# Designing a minibinder for FtsE

The target is the cell division transporter ATP-binding protein FtsE from Bacteroidota.

Target sequence: MSNAILELKNASIFQGESLVLSDVNVEINKGGEFVYLIGKTGTGKSSFMKTLYGDLPLTKGEGHIVDFNLKTLKEKEIPFLRRKLGVVFQDFKLLPDRTINDNLIFVLKATGWKVKAEMNTRVEEVLNKVDMKTKGFKYPHELSGGEQQRVAIARALLNNPELILADELPVI

Starting binder: DEKKEFLKEFLETIEKAAKDLDKGPSILASFKNFLLNPKSKDKKDFEIRIFKSKPNEKLEEVLEKLIEFIKKL

Structure prediction before any mutation:
């Protein structure tokens, strides 16, 4: 029985027939382990993340993420896989036409929440965790870059994910 | 230095936000603009390097180790 939240064994990732990554081996354990992926080319990192999201099938090797088998992953399972993941993008991708609260409610609705009072409570809880408790009624353009980052983190935490994927973080 | 501060704030925010959970989420992060020479081989995207930190390490120490690891690539 593996304690891994993510494990790839000899995984080779293709985009179409083109080999993008060969013989990838990675293990991330449950319980708050921090793993930093440092790629020698940008396109390989994108394909790796897409494979973890279920956007790109794993056809060679073995892989498990949040208790899903990536090689046998069925399309019906992808929404359930994604609910166990939190994602933070470098550009944050906040919806500019609505408030921060409504950005977060959108995600909860998309992941199966039904009761508005529970959604509002969860939104307030995660915003409080990132020190944004008083800014839920603001629009994305009213926030600094750092504040938008905090909102993106709160969004990633909404469904109590087992694994956070942070894609394209700035580096020195 | 601005990128170092962004990374520091990102990691601090997640650490604080997850600290109240019995077991916080694990994190897999990829970095923008750390790219190797794309001309090296036909398999341009097959070299991924992995740096791991322990959950209980002080954030400042993790950041220093990560920066040193990146500089040596």
């Amino acid at each position: 029985m593996s304690n891994a939240i993510l494990e790839l064994k000899n995984a080779s990732i293709f985009q179409g027939e083109s080999l993008v990554l060969s013989d990838v081996n990675v293990e991330i354990n449950k319980g708050g382990e921090f793993v930093y992926l440092i790629g020698k080319t940008g396109t390989g990192k994108s394909s790796f993340m897409k494979t973890l999201y279920g956007d790109l099938p794993l056809t060679k090797g073995e892989g498990h993420i949040v208790d899903f088998n990536l090689k046998t992953l069925k399309e019906k399972e992808i929404p359930f896989l994604r609910r166990k993941l939190g994602v933070v993008f470098q550009d944050f991708k906040l919806l500019p036409d609505r408030t921060i609260n409504d950005n977060l409610i959108f995600v909860l609705k998309a992941t199966g929440w039904k009761v508005k009072a529970e959604m509002n409570t969860r939104v307030e809880e995660v915003l409080n965790k990132v020190d944004m408790k008083t800014k839920g009624f603001k629009y994305p353009h009213e926030l600094s870059g750092g504040e938008q980052q905090r909102v993106a983190i709160a969004r990633a935490l909404l469904n109590n994910p087992e694994l956070i994927l942070a894609d394209e973080l700035p580096v020195i | 230095d601005e990128k170092k501060e962004f990374l520091k704030e990102f990691l601090e925010t997640i650490e604080k936000a997850a600290k109240d959970l019995d077991k916080g989420p694990s994190i897999l992060a990829s970095f923008k603009n750390f790219l190797l020479n794309p001309k090296s081989k036909d398999k341009k995207d097959f070299e991924i390097r992995i740096f791991k930190s322990k959950p209980n390490e002080k954030l400042e120490e993790v950041l220093e180790k990560l920066i040193e690891f990146i500089k040596k690539l």

All structures and binding outcomes here are computational estimates, and none has been measured.

## The helices and central strand

Do binder substitutions glutamate 9 to glycine and phenylalanine 69 to glutamate improve predicted binding, or are they a liability?

Result: Neither; the starting design remains the baseline, the best so far. Position 9 loses its salt bridge to target Arg150, and position 69 stops packing against target Ile38. Neither contact appears essential.

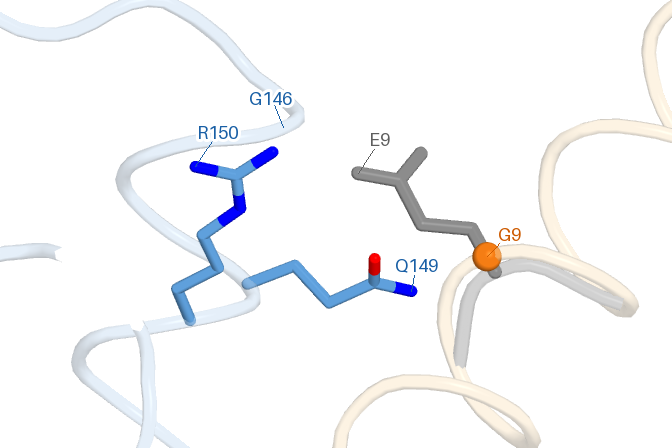
Glutamate 9 to glycine near target Gln149 and Arg150, with the old side chain gray, the new orange and target residues blue. Only one of the repeated predictions is pictured each time, with dashes for its possible hydrogen bonds; the text follows the consensus of the predictions, so the two can differ.

Keep, cut or indifferent: glutamate 9 to glutamine with isoleucine 70 to valine?

Result: Indifferent; predicted binding is flat, and the baseline stays. The salt bridge disappears again, while the shorter valine leaves target Val171 and only grazes Ile38. These contacts also seem dispensable.

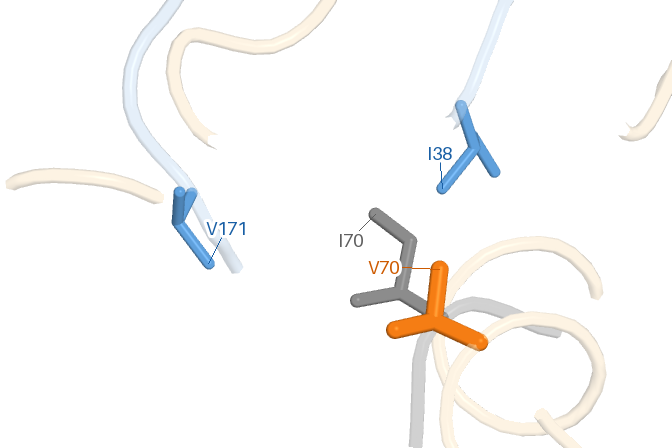
Isoleucine 70 to valine beside target Ile38 and Val171.

Do serine 26 to aspartate, leucine 28 to glutamate and isoleucine 48 to valine give the target a stronger partner?

Result: No, a predicted weaker one, with no reliable placement. In the baseline, binder Ser26 hydrogen-bonds to the target backbone, Leu28 nestles among hydrophobic target residues including Val35, Phe48 and Leu165, and Ile48 meets target Leu21 and Leu37. Burying charge is a plausible cause, though no substitution is isolated.

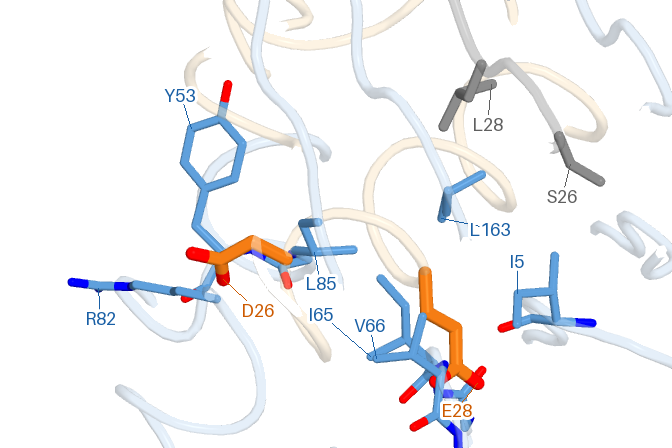
Leucine 28 to glutamate and serine 26 to aspartate, overlaid on the earlier pose near target Ile5, Leu52 and Leu163.

What is the predicted effect of lysine 44 to methionine with isoleucine 50 to tryptophan?

Result: Decline. The complex cannot be modelled with confidence, and the baseline stays. Binder Lys44 has no lasting target contact, whereas Ile50 rests against target Val26. Tryptophan may fit poorly there, but methionine could also contribute.

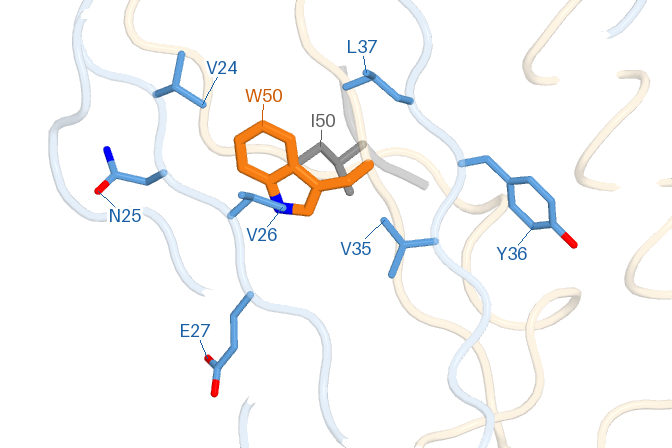
Isoleucine 50 to tryptophan, overlaid on the earlier pose near target Val26, Val35 and Leu37.

Do phenylalanine 6 to aspartate and aspartate 45 to tyrosine give better affinity than the baseline?

Result: No, poorer predicted affinity, without a dependable docking position. Binder Phe6 normally lies against target Phe92, Gln149 and Pro170, while Asp45 only brushes target Thr43. Trading an aromatic contact for a small charged group seems the likelier problem.

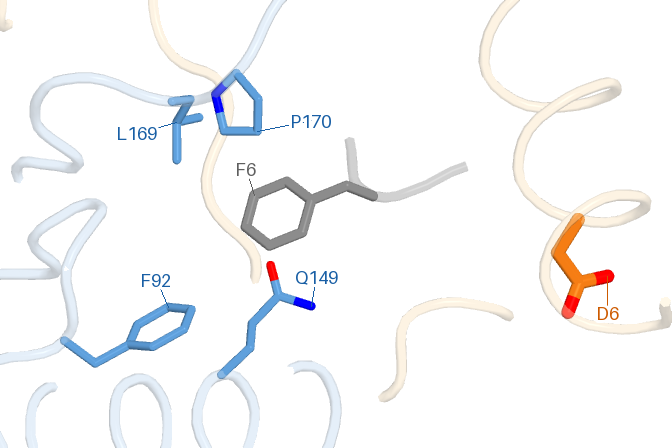
Phenylalanine 6 to aspartate, overlaid on the earlier pose near target Phe92, Gln149 and Pro170.

Do glutamate 9 to tryptophan and lysine 32 to arginine help binding or hinder it?

Result: Neither; the prediction is neutral, and the baseline stays. Tryptophan replaces the salt bridge with packing on target Arg150 and Ile153. Arginine keeps the backbone bond to target Leu169 but loses Gln90. Binder Phe10 and Ile14 also shed contacts, possibly offsetting the new packing.

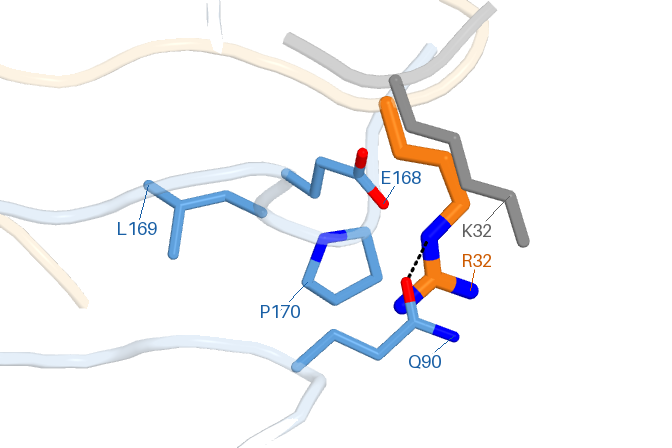
Lysine 32 to arginine beside target Gln90, Glu168 and Leu169.

## The second strand and adjoining loop

What is the call on arginine 49 to tyrosine: keep, cut or indifferent?

Result: Indifferent; computed binding is level, so it is not adopted. Tyrosine preserves the backbone hydrogen bond to target Ile38 and adds packing there, while binder Ala29, Phe31 and Phe34 lose contacts.

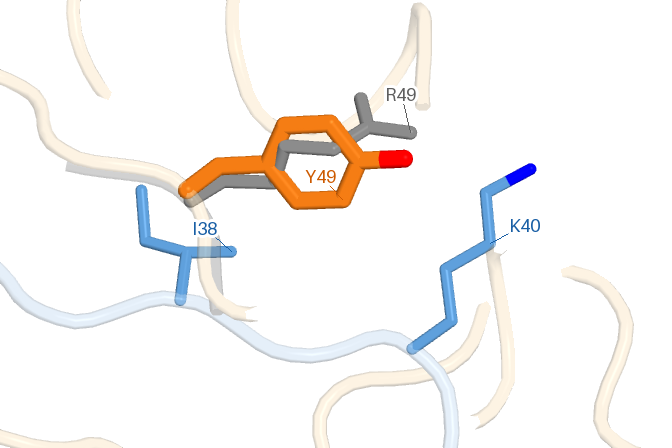
Arginine 49 to tyrosine near target Ile38 and Lys40.

Does phenylalanine 46 to histidine make a stronger partner than the baseline?

Result: No, an equivalent one in the prediction, and the baseline stays. The more polar ring gives up target Leu21 and only skims Thr43, suggesting that this loop contact contributes little.

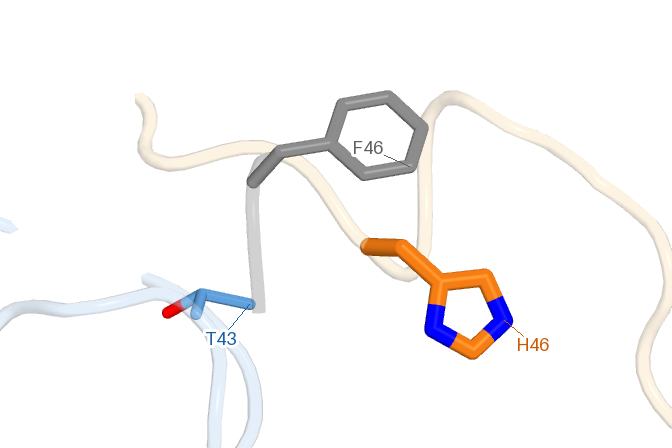
Phenylalanine 46 to histidine near target Thr43, with the old binder overlaid on the new pose.

What binding change, follows from aspartate 45 to serine with arginine 49 to leucine?

Result: None is predicted, so neither is retained. Serine makes no persistent target contact. Leucine, like arginine and tyrosine, bonds to target Ile38 through its backbone, which may explain why such different side chains serve equally well.

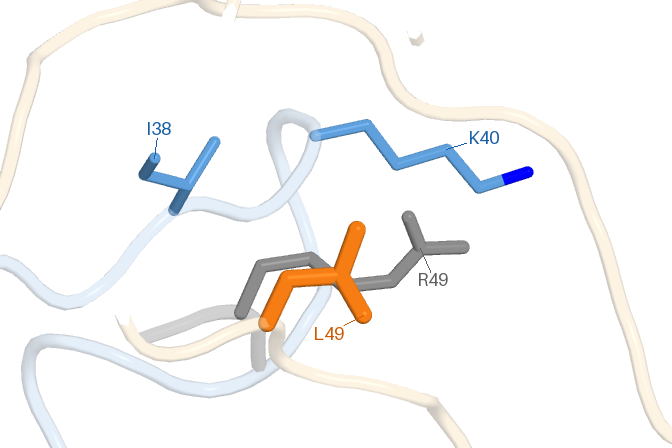
Arginine 49 to leucine near target Ile38 and Lys40.

## The first helix and the paired strands

Do threonine 13 to tryptophan and leucine 28 to lysine raise affinity?

Result: No, predicted affinity falls, no trustworthy arrangement emerges, and the baseline stays. Binder Thr13 fits against target Val130 and Ile153, where tryptophan may be too bulky. Designs with either charge at position 28 now fare worse, consistent with its hydrophobic surroundings, although both carry other substitutions.

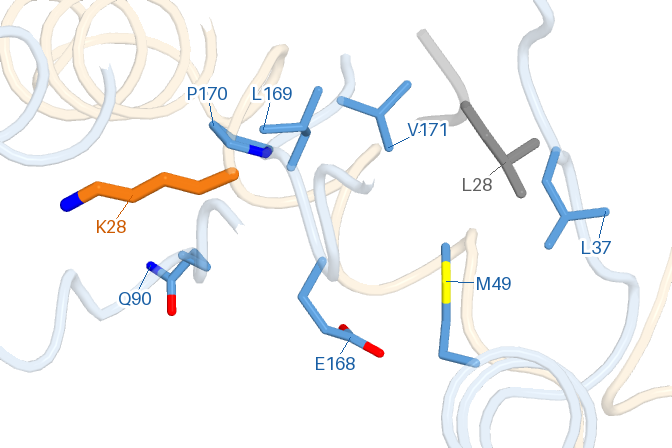
Leucine 28 to lysine, overlaid on the earlier pose near target Leu37, Met49 and Leu169.

Are glutamate 9 to arginine, alanine 17 to lysine and aspartate 45 to threonine an asset or a liability?

Result: A predicted liability, leaving the binding mode uncertain and the baseline unchanged. Binder Glu9 pairs with target Arg150, and Ala17 touches target Lys129, so the new positive charges may be repelled. Losing the salt bridge is tolerated in earlier designs, and position 45 has little contact to lose.

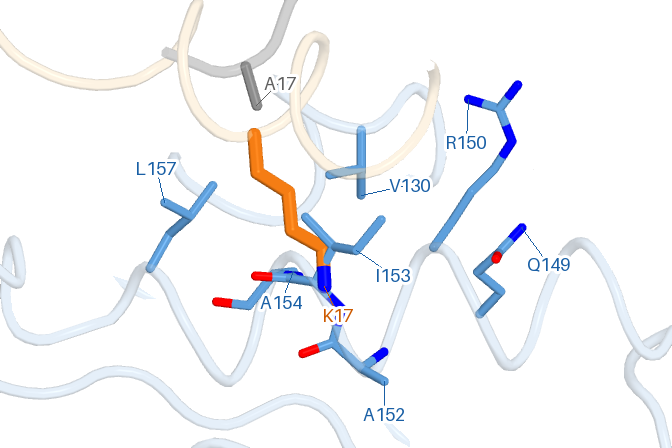
Alanine 17 to lysine, overlaid on the earlier pose near target Val130, Ile153 and Leu157.

Keep, cut or indifferent: glycine 24 to isoleucine, alanine 29 to isoleucine and aspartate 45 to serine?

Result: Keep; predicted binding improves, and all three enter the baseline. Both isoleucines preserve their backbone bonds. Binder Ile24 adds packing on target Gly32, and Ile29 reaches target Leu169 as well as Tyr36. Ser45 stays clear of the target. Binder Lys23 gains a salt bridge to target Glu162, while binder Ser30 loses some hydrogen bonds. Fuller packing may explain the gain, but no substitution can be credited alone.

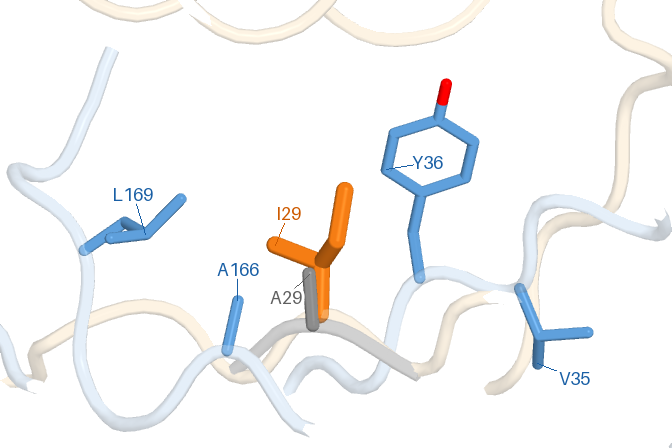
Alanine 29 to isoleucine among target Val35, Tyr36, Ala166 and Leu169.

Do phenylalanine 31 to leucine and isoleucine 50 to phenylalanine give the target a stronger partner?

Result: Yes, a predicted stronger one, and both join the baseline. Binder Leu31 keeps target Tyr36, gives up Ile38 and Ile172, and gains a backbone bond to Leu37. Binder Ile50 makes only glancing contacts in the preceding baseline, whereas Phe50 settles against target Val24, Val26, Val35, Leu37 and Phe48. Given the earlier tryptophan design, this patch may suit a single ring better, though neither is tested alone.

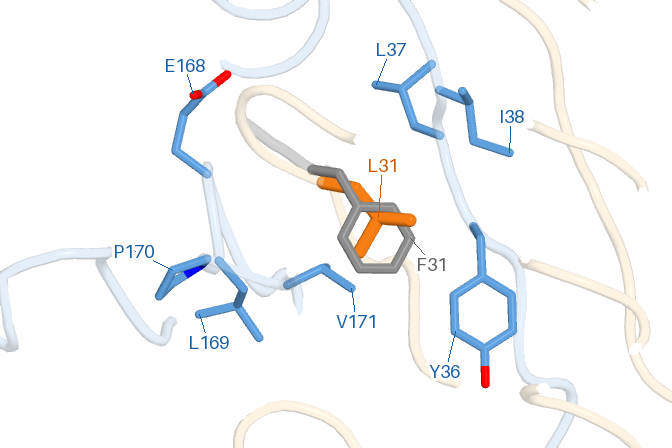
Phenylalanine 31 to leucine near target Tyr36, Leu37 and Ile38.

What does alanine 18 to isoleucine do to predicted binding?

Result: Improvement, and it joins the baseline. Alanine has no stable target contact, but isoleucine reaches target Phe34, and binder Ile14 gains contact with target Ile164. This lone substitution probably helps by extending the helix's hydrophobic face.

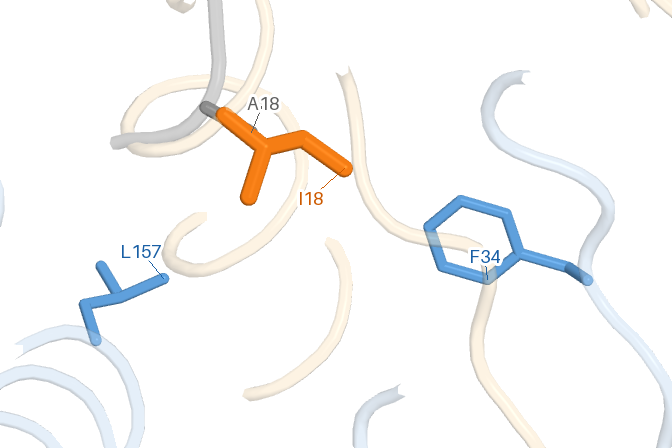
Alanine 18 to isoleucine near target Phe34 and Leu157.

Does glutamate 47 to aspartate give better affinity than the baseline?

Result: No, predicted affinity is about equal, so glutamate stays. Both acids only brush target Ile38 and Gly39, so shortening the side chain probably changes little.

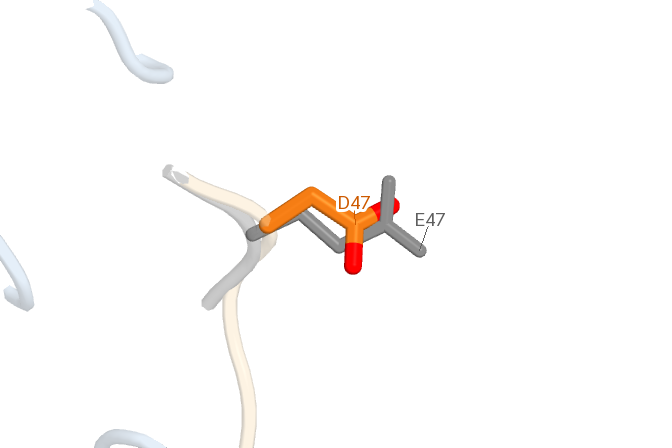
Glutamate 47 to aspartate, with no target residue close enough to draw.

## What the target wants

The best design carries Ile18, Ile24, Ile29, Leu31, Ser45 and Phe50. Its interface is confidently modelled, and its predicted binding is far better than the starting design's.

Final binder: DEKKEFLKEFLETIEKAIKDLDKIPSILISLKNFLLNPKSKDKKSFEIRFFKSKPNEKLEEVLEKLIEFIKKL

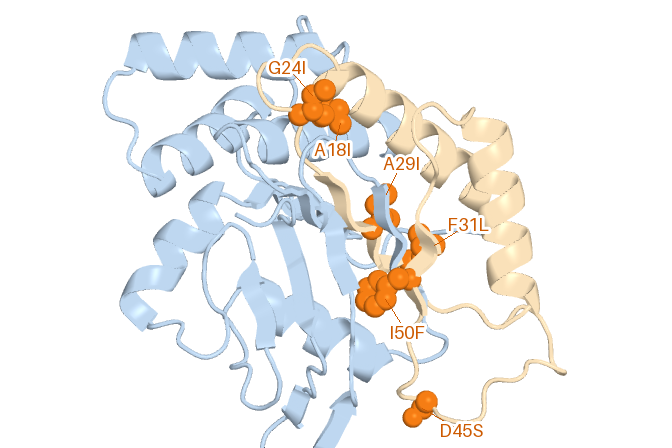
The final complex, with the target pale blue, the binder pale orange and substituted side chains as orange spheres.

The predictions favor a binder whose residues 26–31 form a strand, hydrogen-bonded between target residues 33–37 and 162–169, with a second strand pairing along target residues 34–38. The central strand suits a small polar Ser26 and hydrophobic Leu28, Ile29 and Leu31, with Ile24 just before it and Phe50 on the second strand. The first helix suits aromatic Phe6 and Phe10, a compact Thr13, and aliphatic Ile14 and Ile18 against target Phe34.

Binder positions 9, 46, 47, 49, 69 and 70 appear more forgiving. The predictions argue against charge at 6, 26 or 28, tryptophan at 13 or 50, and positive charges facing target Lys129 and Arg150, though each warning comes from designs with several substitutions.